# A minibinder against 5-hydroxyisourate hydrolase, mutation by mutation

The starting design is a 90-residue helical minibinder that lays its first two helices, and the loop between them, against strands and loops of 5-hydroxyisourate hydrolase.

Starting design: GNSGALSKAEQRQILANLAQLDEIYGILIKVKHAEHMIDVAKDFIKIIKQQLKVYKDGKARKETRRFEKLYKKALKNLEAKAAAKAAAEQ

Target: MSGISTHVLDTSIGRPASGVRVVLEVHSAGKDWKVVGKGKTDADGRVASLLPAGAHLEPANYRLTFDVSSYFRAQKVASFYSEVSILFAVRDAAQHYHIPLLLSPYGYTTYRGS

In silico complex, binder last:
């Protein structure tokens, strides 16, 4: 049940943001950031599991990076951010971490969901 | 922390939390496609309940409880809109 997931909603149109590329990285103390997962949001705007099959969540700092500019470019919508990165700490590796992104062309918000 | 007063950092975090509640509430009442926002409303009701468990400041608690009422109403309205849309598509 542990893992990392996301959900991207395009609040400018009130719909899921499909096709957003997402990269998950981990940073252990004293080491560089390492890519540990990649995904693309589905028709409901979700990536259910950013960690690949067989991988385990570790206590560490993680970074989710969303390629939001490519999404808005495909929509032919002017937008501000090239990418959005969300850093968060995993201290309890037995939990699931759901990190939604509520996205508009010139703003975003994030929170820990369920 | 300080049992009698909030630090500046604590005050800023409470204000940021309230600002986020206000921003998301505005999105929830404006959306045209209600079915996609039901989970957001449910998540924020859960977040609000967690905040109410830890807030000790009466003002912060009052405002957060006001948002709890608003979000619960918004959730019911979103569910009603989704149900009405489903019925109309019969």
């Amino acid at each position: 049940m542990s893992g990392i997931s996301t959900h991207v909603l395009d609040t400018s149109i009130g719909r899921p943001a499909s096709g957003v590329r997402v990269v998950l990285e981990v940073h252990s103390a004293g080491k560089d950031w390492k890519v540990v997962g990649k995904g693309k949001t589905d028709a409901d705007g979700r990536v259910a599991s950013l960690l690949p099959a067989g991988a385990h969540l570790e206590p560490a700092n993680y970074r989710l990076t969303f390629d939001v500019s490519s999404y808005f470019r495909a929509q032919k919508v002017a937008s501000f951010y090239s990418e959005v990165s969300i850093l968060f700490a995993v201290r309890d590796a037995a939990q699931h971490y759901h990190i939604p992104l509520l996205l508009s062309p010139y703003g975003y918000t994030t929170y820990r969901g369920s | 922390g300080n049992s009698g007063a909030l630090s500046k950092a604590e005050q800023r975090q409470i204000l940021a939390n309230l600002a986020q509640l206000d921003e998301i509430y505005g999105i929830l009442i404006k959306v045209k496609h209600a079915e996609h926002m039901i989970d957001v409303a449910k998540d924020f009701i859960k977040i609000i309940k967690q905040q109410l468990k830890v807030y000790k400041d009466g003002k912060a608690r009052k405002e957060t409880r006001r948002f709890e009422k608003l979000y619960k109403k918004a959730l019911k309205n979103l569910e009603a809109k989704a149900a009405a849309k489903a019925a109309a598509e019969q």

Nothing here was measured; every structure and outcome comes from a computer prediction.

On the binder's first helix, Gln20 hydrogen-bonds to target Thr109 and the backbone of Thr110, while Ile24 and Ile27 rest against target Leu102 and Thr11, respectively. From the connecting loop, His33 lies against target Arg15 and hydrogen-bonds to it.

On the second helix, His36 meets target Pro16, Met37 meets target Leu9, and Val40 meets target Leu102. Binder Asp39 forms a salt bridge with target Arg46. Farther along, binder Asp43, Phe44 and Ile47 gather around target Tyr111, with Asp43 also touching Gly113 and hydrogen-bonding to Ser114 at the end of the target chain.

Each step begins from the best design so far, and all mutations are in the binder.

## I24V

What happens when I24V takes one carbon off a side chain in the first helix?

The variant comes out far ahead in the prediction. Valine sits against target Leu102 just as isoleucine does, so the contacts alone do not explain the gain. Both are branched and hydrophobic, and the smaller one may let the helix settle more comfortably against the target's strand. Val24 is carried forward.

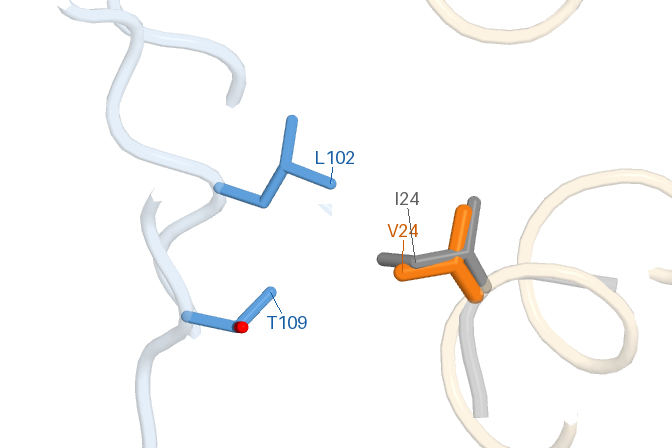
I24V beside target Leu102 and Thr109, with the old side chain in gray, the new one in orange and target residues in blue. These views use one predicted model apiece and draw its polar contacts as dashes; the description keeps to bonds found in a majority of the models.

## H36Y and E68L

How does the design respond to H36Y in the second helix together with E68L in the third?

The modelled interface improves. Tyr36 lies against target Arg15 and Pro16, as histidine does in this comparison, and position 68 has no lasting contact with the target in either form. Binder Asp43 loses a hydrogen bond to target Ser114, though it has one to that residue's backbone afterward. These contacts offer no clear explanation, and this step cannot separate the two mutations. Both are kept.

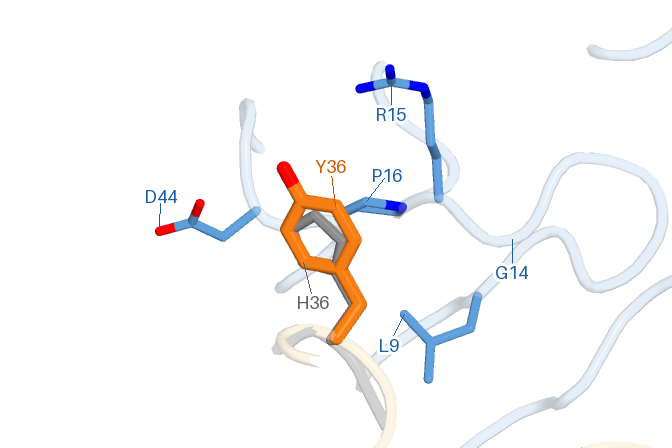
H36Y with target Leu9, Gly14, Arg15, Pro16 and Asp44.

## I27T and D43L

What if I27T makes a hydrophobic position polar while D43L makes a charged one hydrophobic?

The pair comes out far behind, and the prediction can no longer place the binder reliably. Before the change, Ile27 touches target Thr11, while Asp43 lies against target Tyr111 and Gly113 and hydrogen-bonds to the Ser114 backbone. Threonine offers less nonpolar surface, and a leucine side chain cannot make that bond, so either might contribute. Neither is kept.

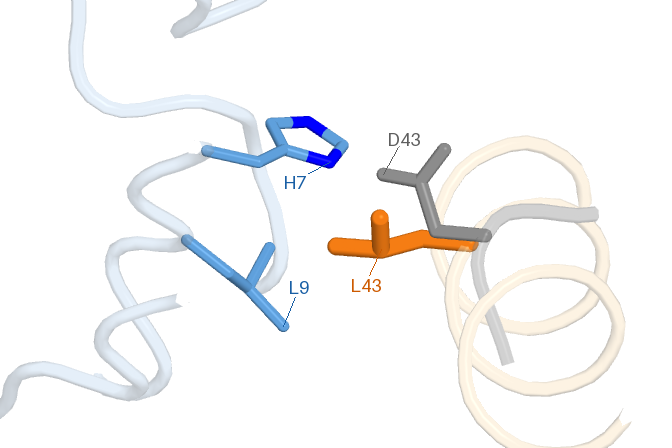
D43L with target His7 and Leu9, shown with the earlier binder superimposed on the variant's pose.

## M37F

What does M37F do, with an aromatic ring in place of a flexible chain?

It puts the design ahead in the prediction. Met37 touches target Leu9, whereas Phe37 reaches both Leu9 and Gly14. Glycine has no side chain to cover its backbone, so a broad, flat ring can plausibly lie close to it while staying against the leucine. Phe37 joins Val24, Tyr36 and Leu68 in the best design so far.

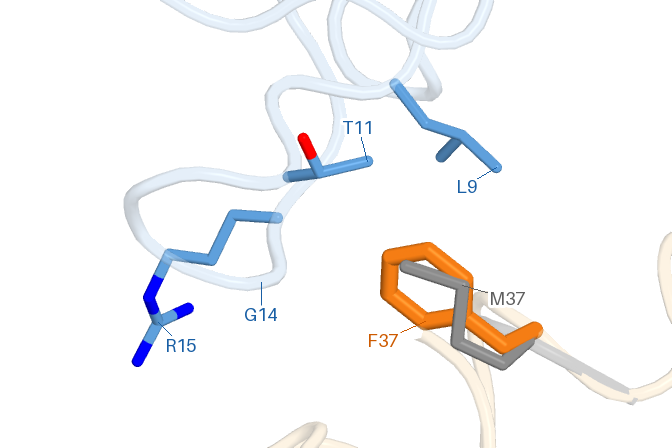
M37F among target Leu9, Thr11, Gly14 and Arg15.

## H33Y and Y36H

Suppose histidine and tyrosine trade places through H33Y and Y36H: what follows?

The prediction stays about level. Tyr33 reproduces histidine's contact and hydrogen bond with target Arg15. His36 keeps the contact with target Pro16 but lacks the one Tyr36 makes with Arg15. This patch seems to accept either arrangement of polar rings, and the swap is not adopted.

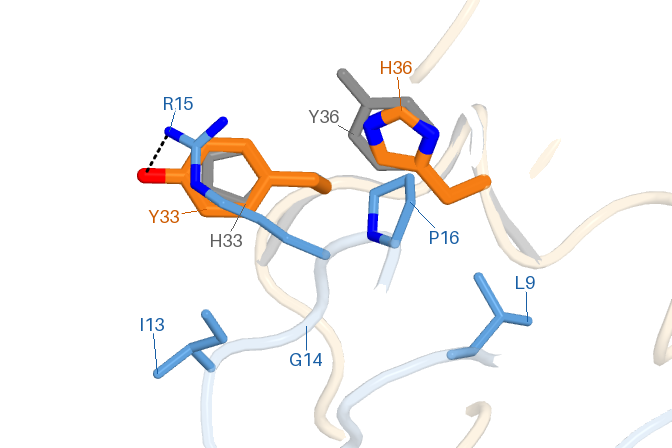
H33Y and Y36H with target Leu9, Ile13, Gly14, Arg15 and Pro16.

## L15A

Where does L15A, which shortens a side chain in the first helix, leave the design?

It comes out about where it was. Neither leucine nor alanine at binder position 15 makes sustained contact with the target, which probably explains the indifference. Leu15 stays.

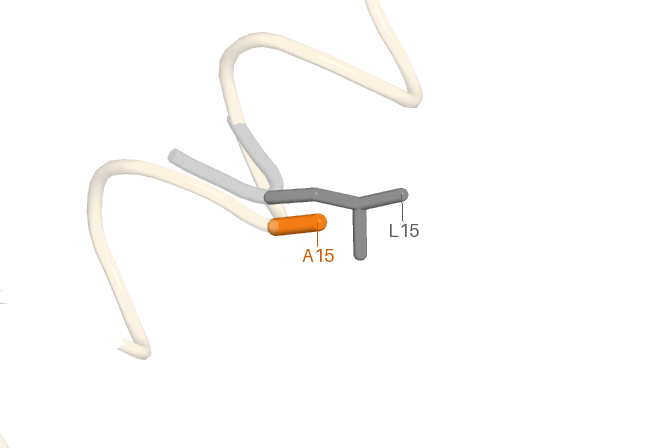
L15A on the binder, with no target residue near enough to draw.

## Y71F

And what of Y71F, which removes a hydroxyl group from the third helix?

The modelled interface is essentially unchanged. Neither ring engages the target in a consistent way, so the hydroxyl has no apparent role at the interface. The binder keeps Tyr71.

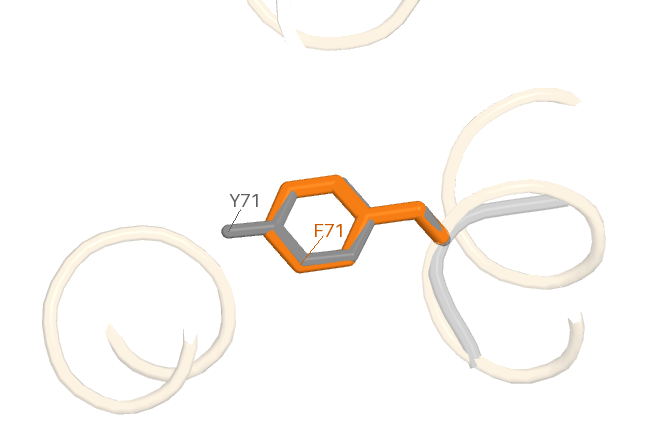
Y71F on the binder, with no target residue within drawing range.

## H33Y

What does H33Y do when Tyr36 remains in place?

The variant draws level with the best design so far. Either residue at this loop position rests against target Arg15 and hydrogen-bonds to it. A flat ring bearing a polar atom suits arginine's flat, bond-donating end, and tyrosine's extra size appears to add nothing. His33 is retained.

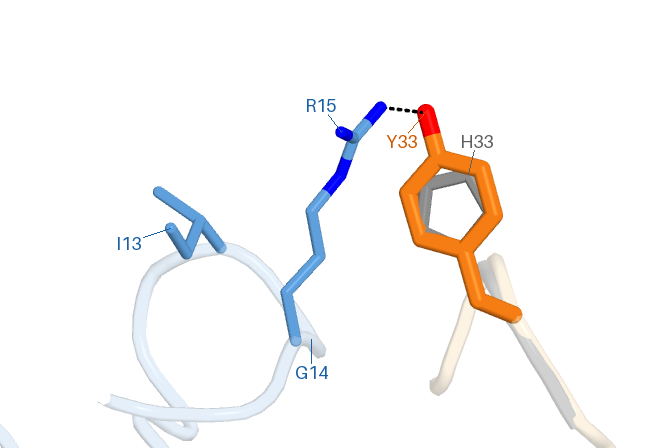
H33Y beside target Ile13, Gly14 and Arg15.

## Y36H

How does the other half of the swap, Y36H, fare alone?

It makes no real difference to the prediction. His36 holds on to target Pro16 and gives up the contact with target Arg15, apparently at little cost. This cautions against crediting tyrosine for the earlier gain from H36Y with E68L, although Phe37 has since changed the surroundings. Tyr36 stays.

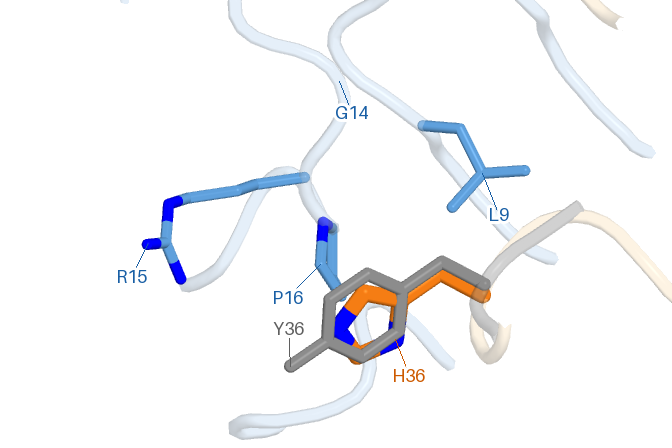
Y36H with target Leu9, Gly14, Arg15 and Pro16.

## E23D

What is the effect of E23D, which keeps a negative charge but shortens its reach?

The design comes out neither ahead nor behind. Glu23 only grazes target Thr109, and Asp23 has no regular partner on the target. So faint a contact seems to be dispensable. Glu23 remains.

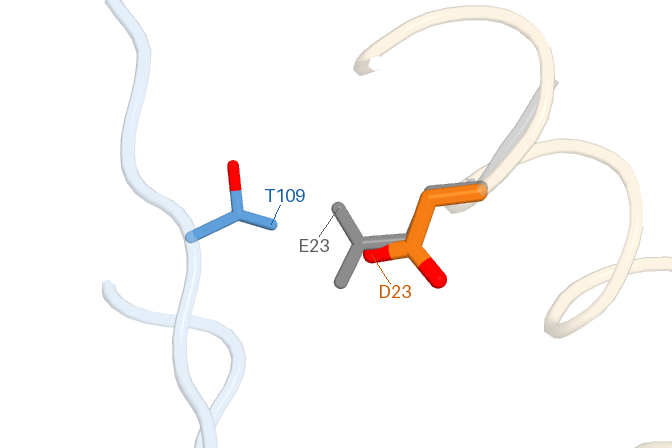
E23D near target Thr109.

## E23Y and I27Q

How does the first helix take a ring from E23Y and an amide from I27Q?

The modelled interface deteriorates. Tyr23 makes fuller contact with target Thr109 than glutamate does, but Gln27 only brushes target Thr11, where isoleucine sits firmly. The loss at position 27 may outweigh the added contact, or the tyrosine may itself be awkward; the pair cannot tell us which. Both are set aside.

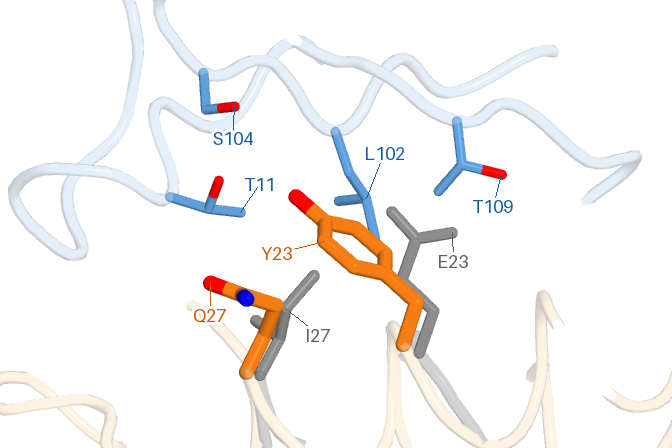
E23Y and I27Q with target Thr11, Leu102, Ser104 and Thr109.

## F37L

What happens when F37L exchanges one hydrophobic side chain for another?

The design falls far behind in the prediction. Phe37 spans target Leu9 and Gly14, whereas Leu37 scarcely reaches the first and loses the second. Methionine and phenylalanine both extend farther than leucine, and both make proper contact with target Leu9, which suggests that this site needs reach as well as hydrophobicity. Phe37 is kept.

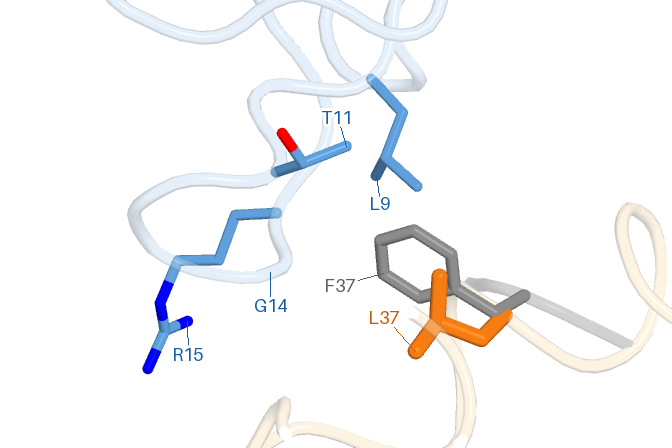
F37L among target Leu9, Thr11, Gly14 and Arg15.

## Y36Q and D43K

What comes of replacing a ring through Y36Q while reversing a charge through D43K?

This variant comes out far behind, with no dependable placement on the target. The mutations replace the ring that covers target Arg15 and Pro16 and the carboxylate that bonds to the target's Ser114 backbone. Lysine's charged end donates hydrogen bonds where aspartate accepts them, a plausible mismatch, but the blame cannot be divided here. Neither mutation goes forward.

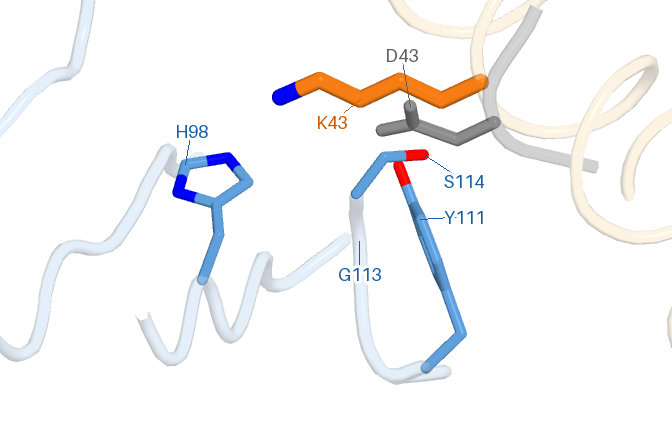
D43K with target His98, Tyr111, Gly113 and Ser114.

## H33Q and F37L

What if H33Q in the loop accompanies F37L?

The modelled interface deteriorates sharply, and the binder's position becomes too uncertain to read new contacts. The original rings serve one stretch of the target, His33 at Arg15 and Phe37 at Leu9 and Gly14. Since F37L alone already causes a large setback, this step says little about glutamine at position 33. Both rings stay.

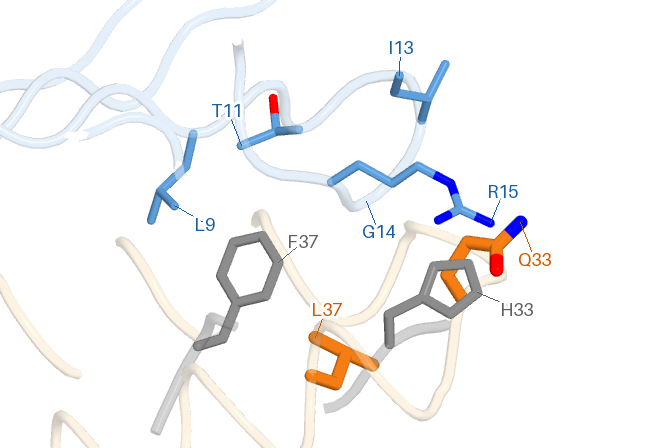
H33Q and F37L with target Leu9, Thr11, Ile13, Gly14 and Arg15.

## D43E

How does the prediction treat D43E, which lengthens the acidic side chain by one carbon?

The two designs come out about even. Glu43 still lies against target Tyr111 and Gly113, and it hydrogen-bonds to Tyr111 in place of the Ser114 backbone. The site seems to accommodate either length of carboxylate, each finding a polar partner. Asp43 remains in the design.

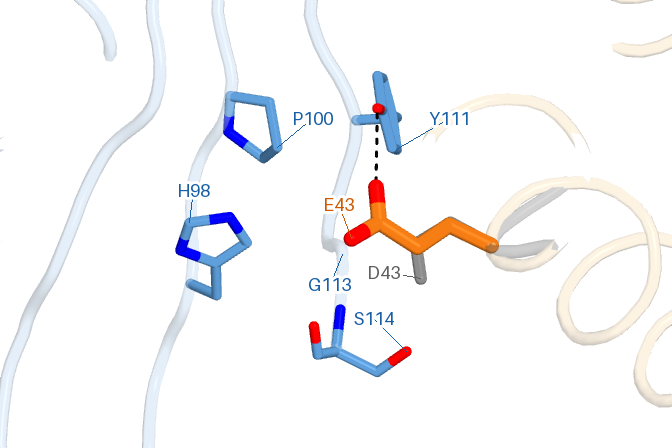
D43E with target His98, Pro100, Tyr111, Gly113 and Ser114.

## Y36I and D43G

Where do Y36I and D43G, both in the second helix, take the design?

They leave it far behind in the prediction. Ile36 keeps the contacts with target Arg15 and Pro16 and even adds target Leu9. Gly43, however, loses the hydrogen bond and only skims target Tyr111 and Ser114. Glycine also tends to loosen helices, so D43G is the likelier cause, though it is not tested alone. The pair is dropped.

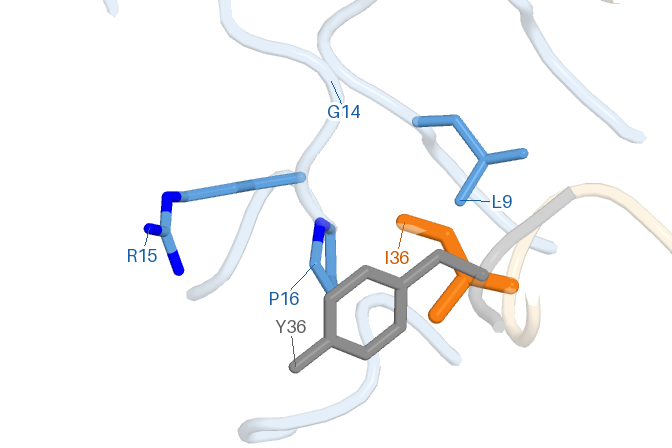
Y36I with target Leu9, Gly14, Arg15 and Pro16.

## F44I

What follows when F44I puts a branched side chain where a ring stands?

The variant comes out behind. Ile44 still touches target Tyr111, as phenylalanine does, but neighboring binder Asp43 loses its own contact with that tyrosine. The larger ring may help hold the target's Tyr111 where several binder residues can meet it. Phe44 is retained.

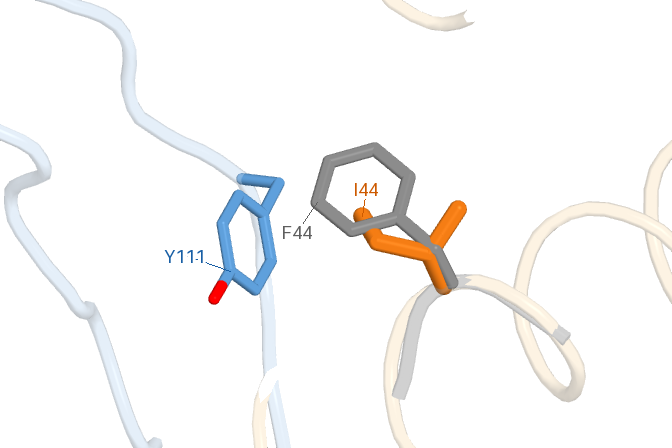
F44I beside target Tyr111.

## D43L

What does D43L do by itself, with Ile27 left alone?

The modelled interface deteriorates greatly. Leu43 touches target Gly113 but loses both Tyr111 and the hydrogen bond to the Ser114 backbone. Back along the helix, binder Tyr36 also parts from target Arg15. Leucine resembles aspartate in shape, and glutamate is tolerated, so the missing polar, acidic end is the probable cause. This mutation could account for the earlier result with I27T, whose own effect remains unknown. Asp43 stays.

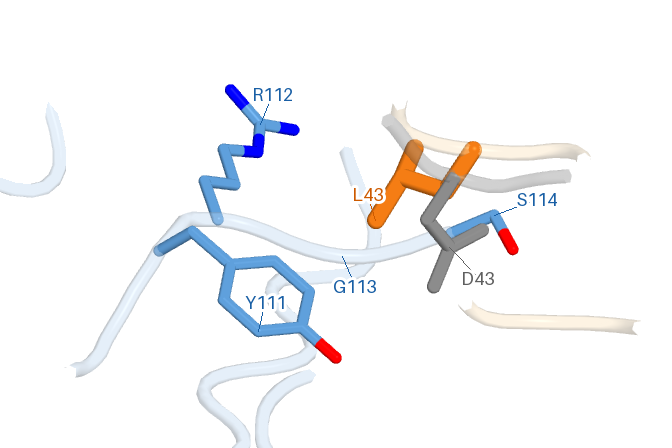
D43L with target Tyr111, Arg112, Gly113 and Ser114.

## Q20D

How does the design fare when Q20D trades a neutral amide for a shorter acid?

It lands far behind in the prediction. Gln20 hydrogen-bonds to target Thr109 and the Thr110 backbone, while Asp20 holds no stable contact with the target. Glutamine can both donate and accept hydrogen bonds; charged aspartate can only accept them and probably cannot span the gap. Gln20 is kept.

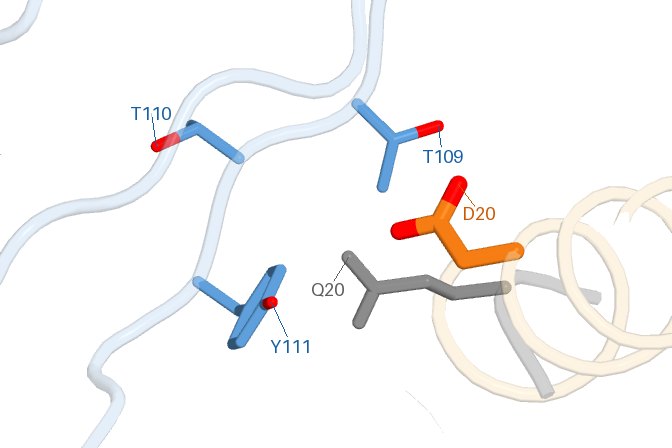
Q20D with target Thr109, Thr110 and Tyr111.

## The design with I24V, H36Y, M37F and E68L

The best design overall carries these four mutations and comes out far ahead of the start in the prediction.

Final design: GNSGALSKAEQRQILANLAQLDEVYGILIKVKHAEYFIDVAKDFIKIIKQQLKVYKDGKARKETRRFLKLYKKALKNLEAKAAAKAAAEQ

Its interface is modelled with confidence. It occupies the same site as the starting design, with Phe37 extending to target Gly14 and binder Lys46 now hydrogen-bonding to target Ser114.

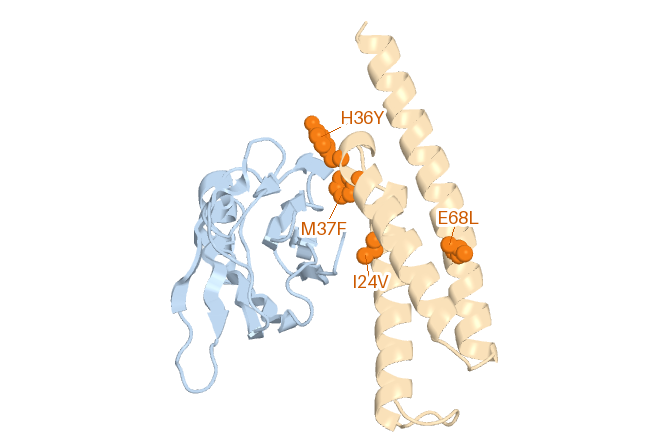
The whole final complex, with the target in pale blue, the binder in pale orange and the side chains that differ from the start as orange spheres.

## What does this target want from a binder?

On the first helix, the predictions favor glutamine at position 20 to hydrogen-bond with target Thr109 and Thr110, and valine over isoleucine at 24 against target Leu102. Isoleucine is the safer choice at 27, beside target Thr11, although its polar replacements appear only in pairs.

On the second helix, they favor phenylalanine at 37 across target Leu9 and Gly14, an acid of either length at 43 near the target's chain end, and phenylalanine at 44 against target Tyr111. Histidine or tyrosine serves at 36 and at loop position 33, facing target Arg15 and Pro16. Binder Asp39, Val40, Lys46 and Ile47 also make contacts, but their alternatives are untested. The single mutations at 15, 23 and 71 matter little, and the contribution of Leu68 is unresolved.

The predictions argue against aspartate at 20, leucine at 37, isoleucine at 44 and giving up the acid at 43. Hydrophobicity alone appears insufficient on this surface: the favored designs match the size and reach of each nonpolar side chain to its site and preserve the hydrogen bonds around them.